# Varying a nanobody against acylphosphatase

Target, acylphosphatase: MPTARFIVGGRVQGVCYRASAREQALALGVAGHAVNRRDGSVEVLACGEPAALDALERWLRQGPPAARVDTLSREDLPEQDLHGFHTA

Starting nanobody (VHH): EVQVVESGGGLVQPGGSLRLSCAASGFSSSSIILAYGWYRQAPGNQHERVAIIFDSGSTSYPDSVKGRFTISRDNAKNTGYLQMNSLKSEDTAVYYCATVILEPGIPQTVYWGQGTQVTVSS

A model of the two together, with the target as the first chain:
């Protein structure tokens, strides 16, 4: 399955960003994780159809209402076979 | 209020067929339904994705249903469909529809239906 890593910067921790990302990912058939990083960013690893990854990216740029997304980077990775979408 | 309503579940014998419908309403005509997804949950298991169709028309299925299930959408009716053929007892579950909707001025939002029971039993 196509796989990408997103690094999301801004006010994105402590605002339900990871849980909201999980809801979007599950509805889009995307597996992976959303993890808080020590520098205050959120890492999102996403494995799914290309159209699903694009839709997830669109949401990641917005985030939930309490979030402020200042930056988002996308790195395409080798295909992976992941199951479920987890937060940490 | 956006609503998503599943229908078409029921009791069917092994080898039989069912067609599920997922009707979405309560959003503006300028909105886009980016995806319809069908998911199922049997007792004691986590949700399993069964099919997804995107606004591009692209579809995806897990190996467990590939060749037996077909997802489609009718954009004029804001309805997604899941045609389930060659049903097996293992397909017994509550089937849920999810829609991913993009409305102007509103963040992309997921709406889930209430679920419809599918039972495959002789």
């Amino acid at each position: 399955m196509p796989t990408a890593r997103f690094i999301v910067g801004g006010r994105v921790q402590g605002v339900c960003y990871r849980a909201s990302a999980r809801e979007q990912a599950l509805a889009l058939g995307v597996a992976g994780h959303a993890v808080n990083r020590r520098d205050g960013s959120v890492e999102v690893l996403a494995c799914g159809e290309p159209a699903a990854l694009d839709a997830l990216e669109r949401w990641l740029r917005q985030g939930p209402p309490a979030a402020r997304v200042d930056t988002l980077s996308r790195e395409d990775l080798p295909e992976q076979d992941l199951h479920g979408f987890h937060t940490a | 209020e956006v609503q998503v309503v599943e229908s078409g579940g029921g009791l069917v014998q092994p080898g039989g067929s069912l067609r599920l419908s997922c009707a979405a309403s309560g959003f503006s005509s300028s909105s886009i339904i980016l995806a319809y997804g069908w998911y199922r949950q049997a007792p004691g298991n986590q949700h399993e994705r069964v099919a997804i169709i995107f606004d591009s028309g692209s579809t995806s299925y897990p190996d467990s249903v590939k060749g037996r299930f077909t997802i489609s959408r009718d954009n004029a009716k804001n309805t997604g469909y899941l045609q389930m053929n060659s049903l097996k007892s293992e397909d017994t579950a509550v089937y849920y529809c999810a829609t991913v909707i993009l409305e102007p001025g509103i963040p992309q939002t997921v709406y889930w239906g209430q679920g419809t029971q599918v039972t495959v039993s002789s």

All structures and outcomes here come from computation, with no experimental measurement. Residues are numbered sequentially along each chain, not by an antibody scheme, and belong to the binder unless marked as the target's.

The site is mostly helical. One target stretch supplies E23, Q24, L26, A27 and L28, followed by the loop residue G29. Another runs from target E49, in a loop, through P50, A51, A52, A55, R58, W59 and Q62.

At the start, framework Y39 hydrogen-bonds to the backbone of target L26 and A27. In CDR2, I52 meets target L28, while F54 and S60 lie against target E49. CDR3 covers target Q24, A27 and L28 with V100 and V110, and Q108 spans both stretches. Each design is built on the running best and compared with it.

## F54->V + V100->L + L102->I

With F54->V + V100->L + L102->I, predicted affinity is much lower. Beforehand, F54 rests on target E49, A51 and A52, V100 sits against target A27 and L28, and L102 in CDR3 grazes target R58. The variant has no reliable pose. All the new side chains are hydrophobic, which suggests that shape matters, but no single replacement can be blamed.

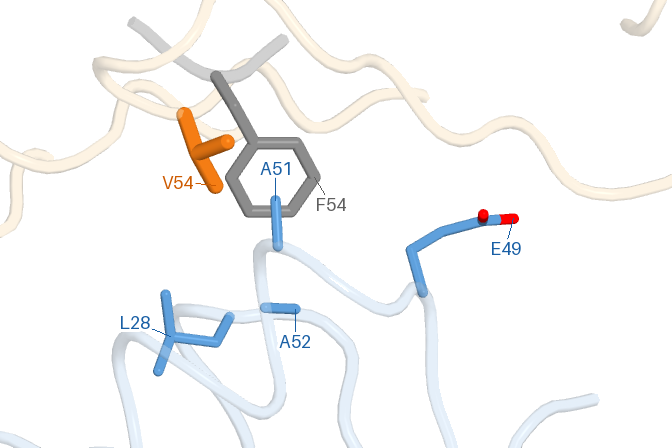
F54->V beside target L28, E49, A51 and A52, with the old side chain gray, the new one orange and target residues blue. Throughout, dashed lines are the polar contacts of just the one model drawn; the text counts only contacts that most of the models share.

## V100->T

V100->T comes out behind in the prediction. Threonine has nearly the shape of valine but trades a methyl group for a hydroxyl. The variant cannot be placed with confidence, though a polar group plausibly suits the nonpolar target A27 and L28 less well.

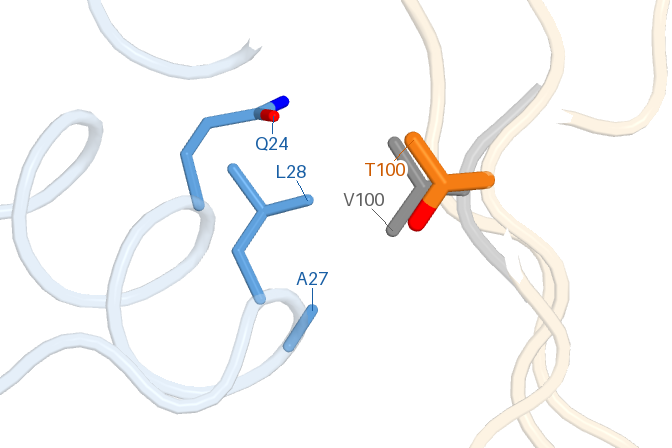
V100->T with target Q24, A27 and L28.

## L34->I

L34->I raises predicted affinity and becomes the running best. This CDR1 residue only brushes target A55 and R58 in either form, so its own contacts do not explain the gain. Elsewhere, Q108 gains a hydrogen bond to target R58, and V110 reaches target E23. Branching closer to the backbone may help position CDR3.

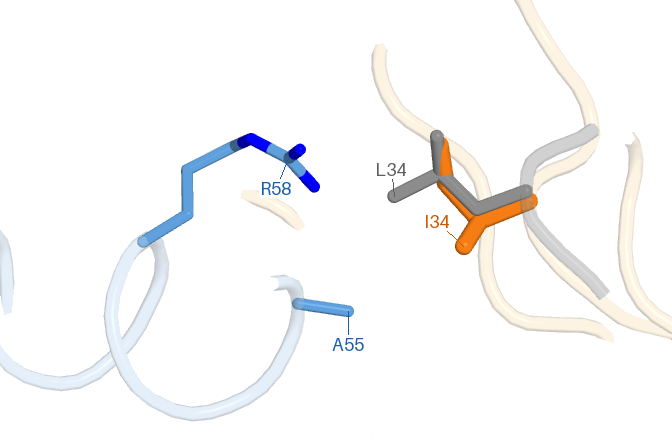
L34->I near target A55 and R58.

## A98->T

A98->T leaves predicted affinity about the same and is not kept. At the base of CDR3, both residues make only slight contact with target A27. Framework R49 gains contact with target G29 while Y39 stops packing against target A27, changes that may offset each other.

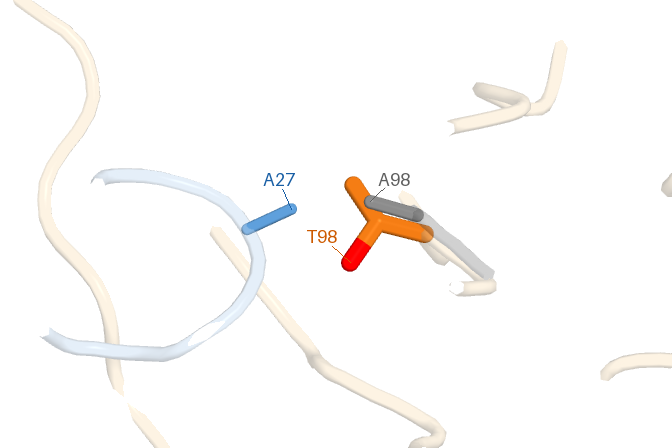
A98->T next to target A27.

## Q108->D

Q108->D falls far behind in the prediction. Glutamine hydrogen-bonds to target Q24, R58 and the backbone of A55, and lies against target W59. Its own backbone also bonds to target Q24. No dependable pose emerges with aspartate. Although its charge could suit an arginine, it is shorter and lacks the amide donor, so it probably cannot sustain this network.

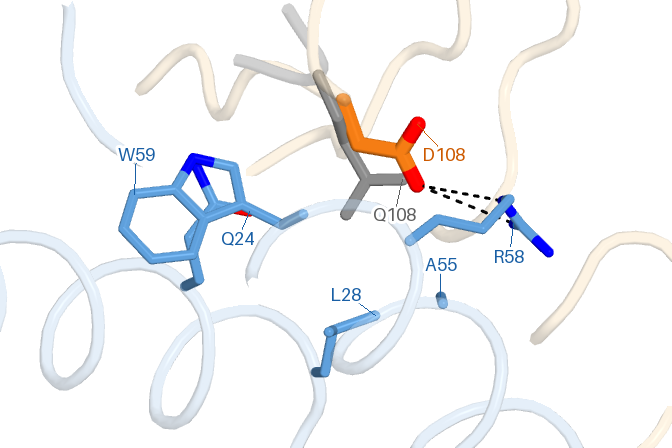
Q108->D among target Q24, A55, R58 and W59.

## F54->Y + V100->L + L102->Y

Predicted affinity drops sharply with F54->Y + V100->L + L102->Y. Y54 keeps target A51 and A52 but leaves target E49 for L28, bonding to its backbone. L100 holds target L28 but loses A27, against which Y39 also stops packing. Position 102 shifts its faint contact from target R58 to Q62. A new hydrogen bond does not guarantee a gain, and here poorer cover of target A27 may outweigh it.

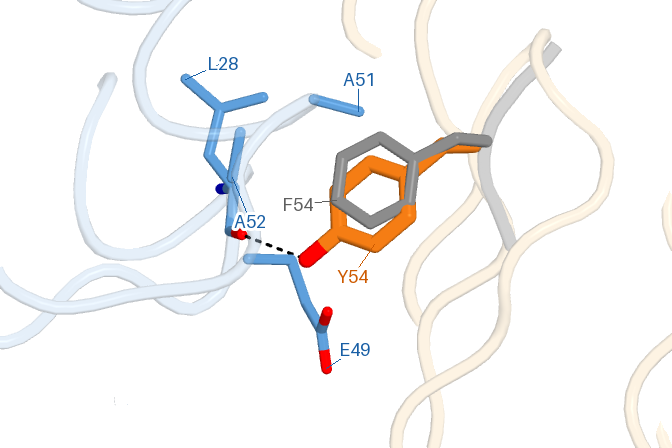
F54->Y with target L28, E49, A51 and A52.

## V100->M

V100->M gives much lower predicted affinity. Methionine retains target L28 but touches Q24 in place of A27, and V110 loses target E23. Hydrophobicity alone seems insufficient: a long, flexible chain apparently fits this spot less well than compact valine.

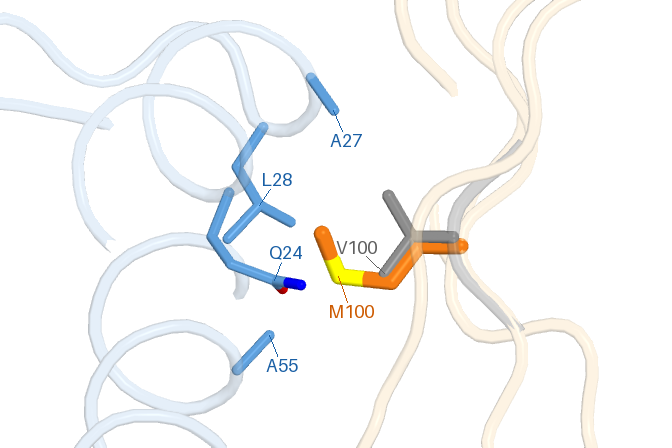
V100->M amid target Q24, A27, L28 and A55.

## I52->P + T109->I + V110->I

The design with I52->P + T109->I + V110->I trails far behind in the prediction. In the running best, I52 contacts target L28, T109 skims target Q24, and V110 covers target E23, Q24 and A27. Proline might distort the CDR2 strand, or the isoleucines might crowd CDR3, but the pose is uncertain and the effects cannot be separated.

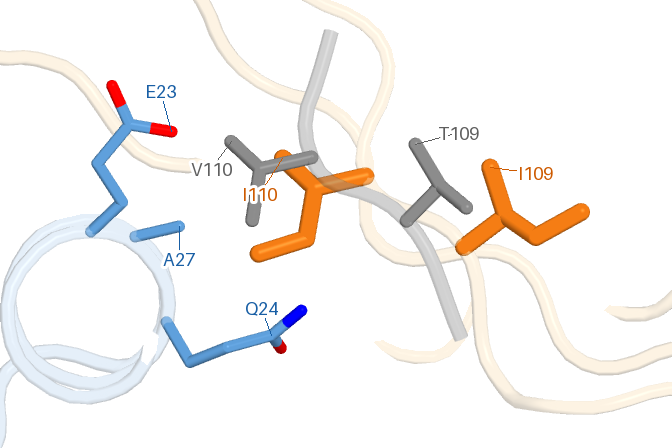
V110->I and T109->I beside target E23, Q24 and A27.

## V100->S

For V100->S, predicted affinity is far lower. No trustworthy pose is available, but serine is small and polar, and would presumably lose much of valine's contact with target A27 and L28. This fits the milder loss with threonine, which retains a methyl group.

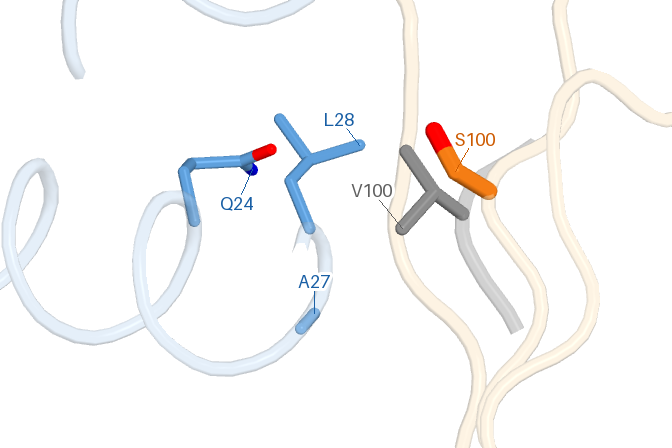
V100->S facing target Q24, A27 and L28.

## F54->Y + L102->V + T109->S

Together, F54->Y + L102->V + T109->S come out far behind in the prediction. They add a hydroxyl to the ring lying on target E49, A51 and A52, and shorten residues at the edge of target R58 and Q24. The new contacts are unresolved. Both designs containing Y54 fare poorly, though neither tests it alone.

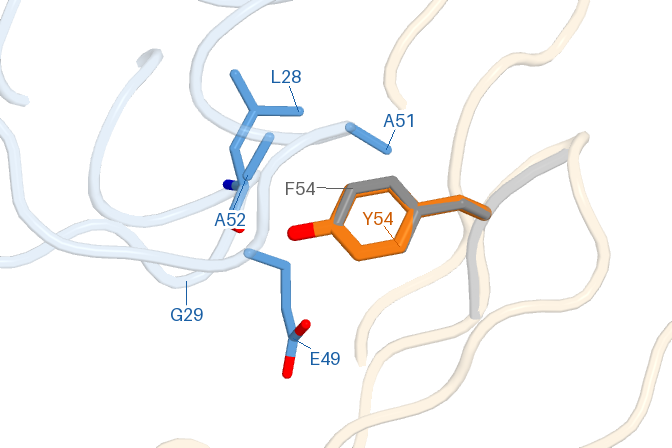
F54->Y laid onto the earlier design's pose, with target L28, G29, E49, A51 and A52.

## I52->F

I52->F comes out roughly level in the prediction, so isoleucine stays. The ring extends contact from target L28 to A27 and G29, while R49 reaches target G29 and A98 meets target A27. However, Y39 loses both its packing and its hydrogen bond at target A27. The larger residue seems to gain contact at a neighbour's expense.

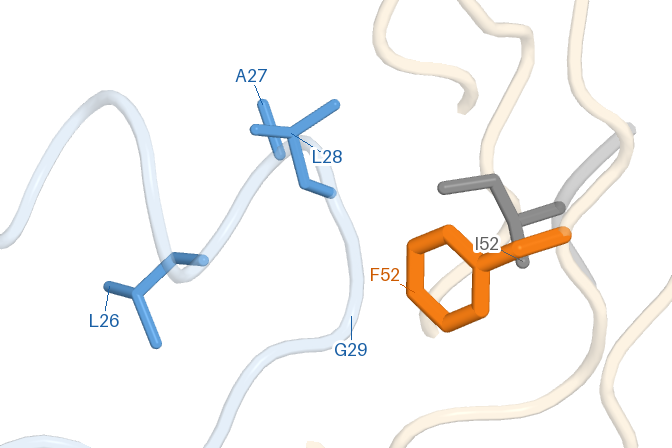
I52->F alongside target L26, A27, L28 and G29.

## A35->S

Predicted affinity is higher with A35->S, which joins I34 in the running best. In CDR1, alanine lightly touches target L28, and serine adds an equally light touch on target A27. Such marginal contacts do not account for the improvement.

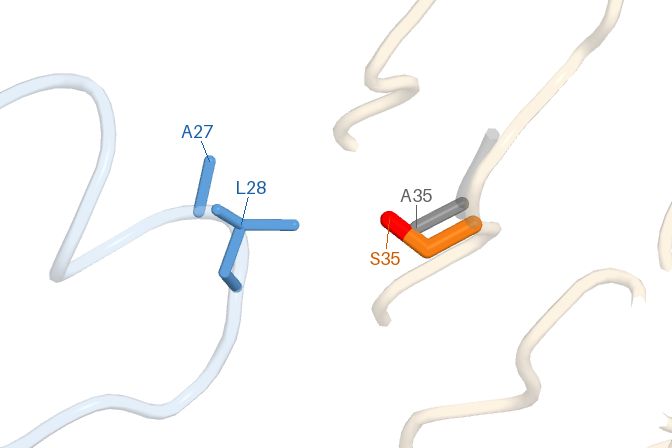
A35->S near target A27 and L28.

## I34->Y + L102->E + V110->T

I34->Y + L102->E + V110->T lowers predicted affinity greatly. In the running best, I34 grazes target L28, A55 and R58, L102 now leans on target R58, and V110 covers target E23, Q24 and A27. The variant's placement is uncertain. Glutamate could in principle pair with the arginine, but added bulk at 34 or lost nonpolar surface may cost more.

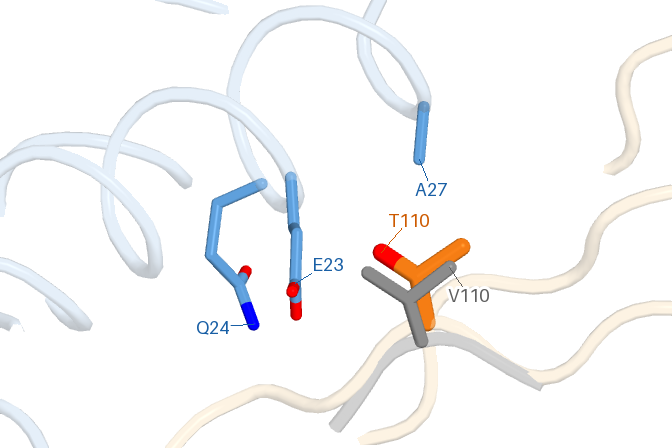
V110->T laid onto the earlier design's pose, with target E23, Q24 and A27.

## F54->T + V100->M + P107->L

The prediction puts F54->T + V100->M + P107->L far behind. The design removes the ring over target E49, A51 and A52, lengthens the residue on target A27 and L28, and replaces a CDR3 proline bordering target Q62. It yields no reliable pose. V100->M is very costly alone and may suffice to explain the loss.

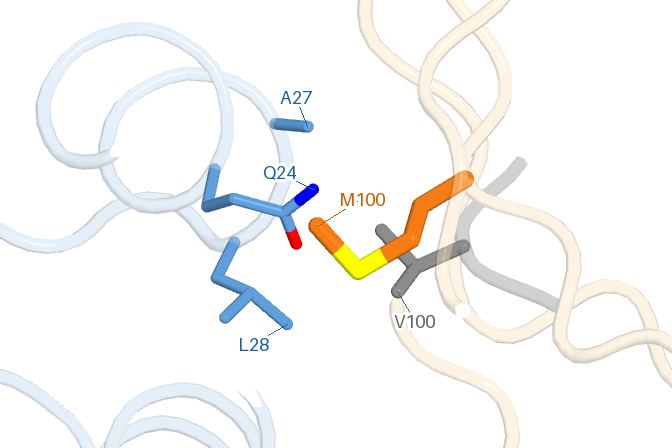
V100->M with target Q24, A27 and L28.

## S30->G + S60->Y + V110->P

S30->G + S60->Y + V110->P comes out ahead in the prediction, and all three enter the running best. Position 30 in CDR1 has no lasting target contact in either form. S60 touches target E49, whereas the larger Y60 also reaches target P50, and aromatic rings often pack well against proline. P110 keeps target E23 and Q24, gives up A27, and may stiffen CDR3.

Nearby, R49 forms a salt bridge with target E49, which F54 no longer touches. Y39 adds a hydrogen bond to the backbone of target G29, and A98 settles against target A27. The credit belongs to the combination, since no replacement is tested alone.

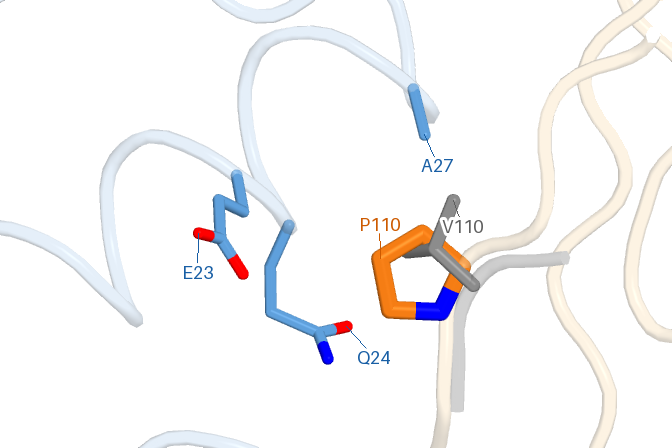
V110->P beside target E23, Q24 and A27.

## Q108->P

With Q108->P, predicted affinity falls steeply. Proline keeps the backbone hydrogen bond to target Q24 and rests against target R58 and W59. It cannot make glutamine's side-chain bonds to target Q24, R58 and the A55 backbone. As with aspartate, the result points to the amide as the important feature.

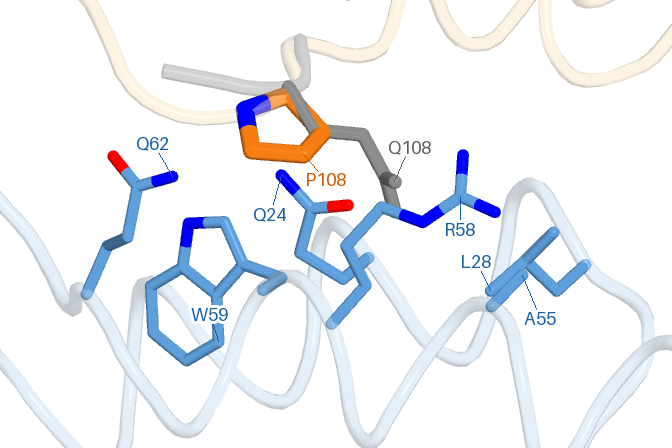
Q108->P among target Q24, A55, R58, W59 and Q62.

## L102->Q + T109->A + P110->L

L102->Q + T109->A + P110->L ends up far behind in the prediction. L102 and T109 only skim target R58 and Q24, respectively, while P110 sits against target E23 and Q24. Losing proline's compact, rigid ring is one possible cause, but there is no dependable pose to check this against.

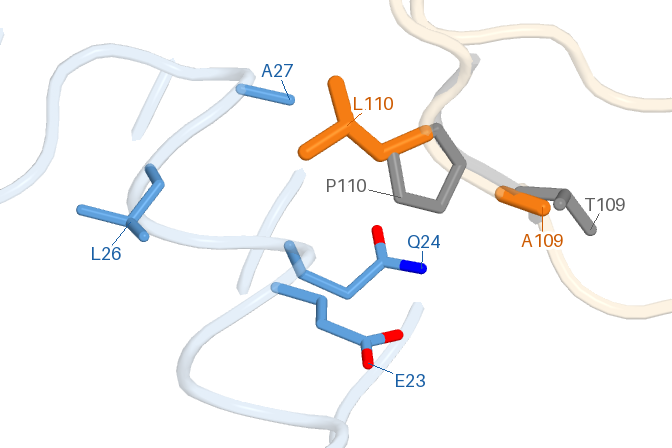
P110->L and T109->A laid onto the earlier design's pose, with target E23, Q24, L26 and A27.

## A98->F

A98->F brings a large loss in predicted affinity. Alanine now lies directly against target A27, and the variant cannot be placed reliably. Threonine's neutral result in an earlier background suggests room for a little extra volume, but probably not for an aromatic ring.

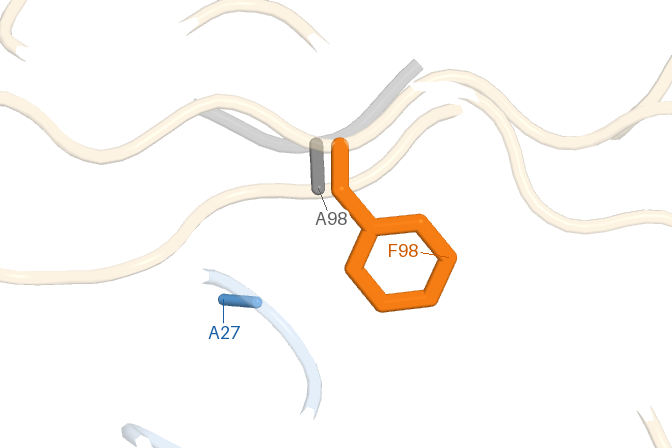
A98->F next to target A27.

## Y60->E

Predicted affinity is much lower after Y60->E. The replacement removes the ring lying on target E49 and P50. The new pose is uncertain, but lost packing and repulsion from the negatively charged target E49 are both plausible causes.

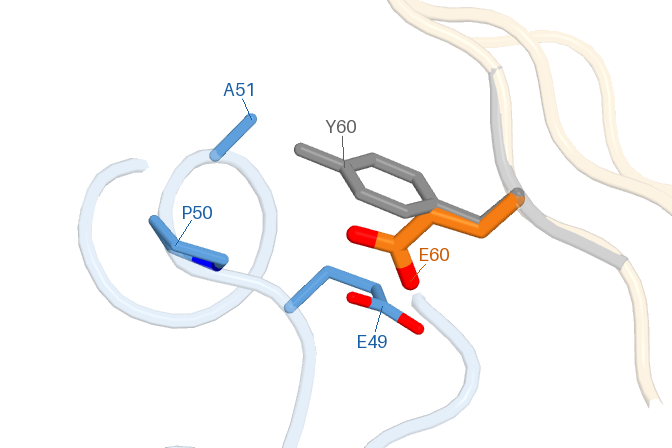
Y60->E laid onto the earlier design's pose, with target E49, P50 and A51.

## S30->G + L34->I + A35->S + S60->Y + V110->P

The best design overall carries these five replacements. Its predicted affinity is far higher than that of the start, and its interface is modelled with confidence.

Final sequence: EVQVVESGGGLVQPGGSLRLSCAASGFSSGSIIISYGWYRQAPGNQHERVAIIFDSGSTYYPDSVKGRFTISRDNAKNTGYLQMNSLKSEDTAVYYCATVILEPGIPQTPYWGQGTQVTVSS

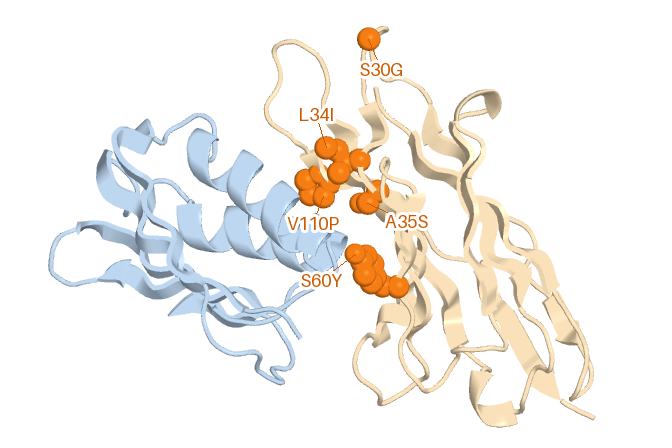
The whole final complex, with the target pale blue, the binder pale orange and side chains that differ from the start as orange spheres.

## What this target wants from a binder

The predictions favor compact nonpolar side chains over target A27 and L28. Valine at 100 beats both polar and longer alternatives, supported by a small residue at 98 and a hydrophobic one at 52, where isoleucine and phenylalanine fare alike. Framework W112 also covers target L26 and A27, though it is never varied.

Around this patch, the favored design makes specific hydrogen bonds. Glutamine at 108 links target Q24 with A55, R58 and W59, while Y39, also never varied, engages the backbone of target L26, A27 and G29. Near target E49 to A52, the model pairs aromatic F54 and Y60 with the positive charge of R49. I34 and S35 each help despite little direct contact, whereas G30, Y60 and P110 are supported as a set.

The predictions disfavor polarity or extra length at 100, a bulky ring at 98, loss of the amide at 108, and a negative charge at 60 beside target E49.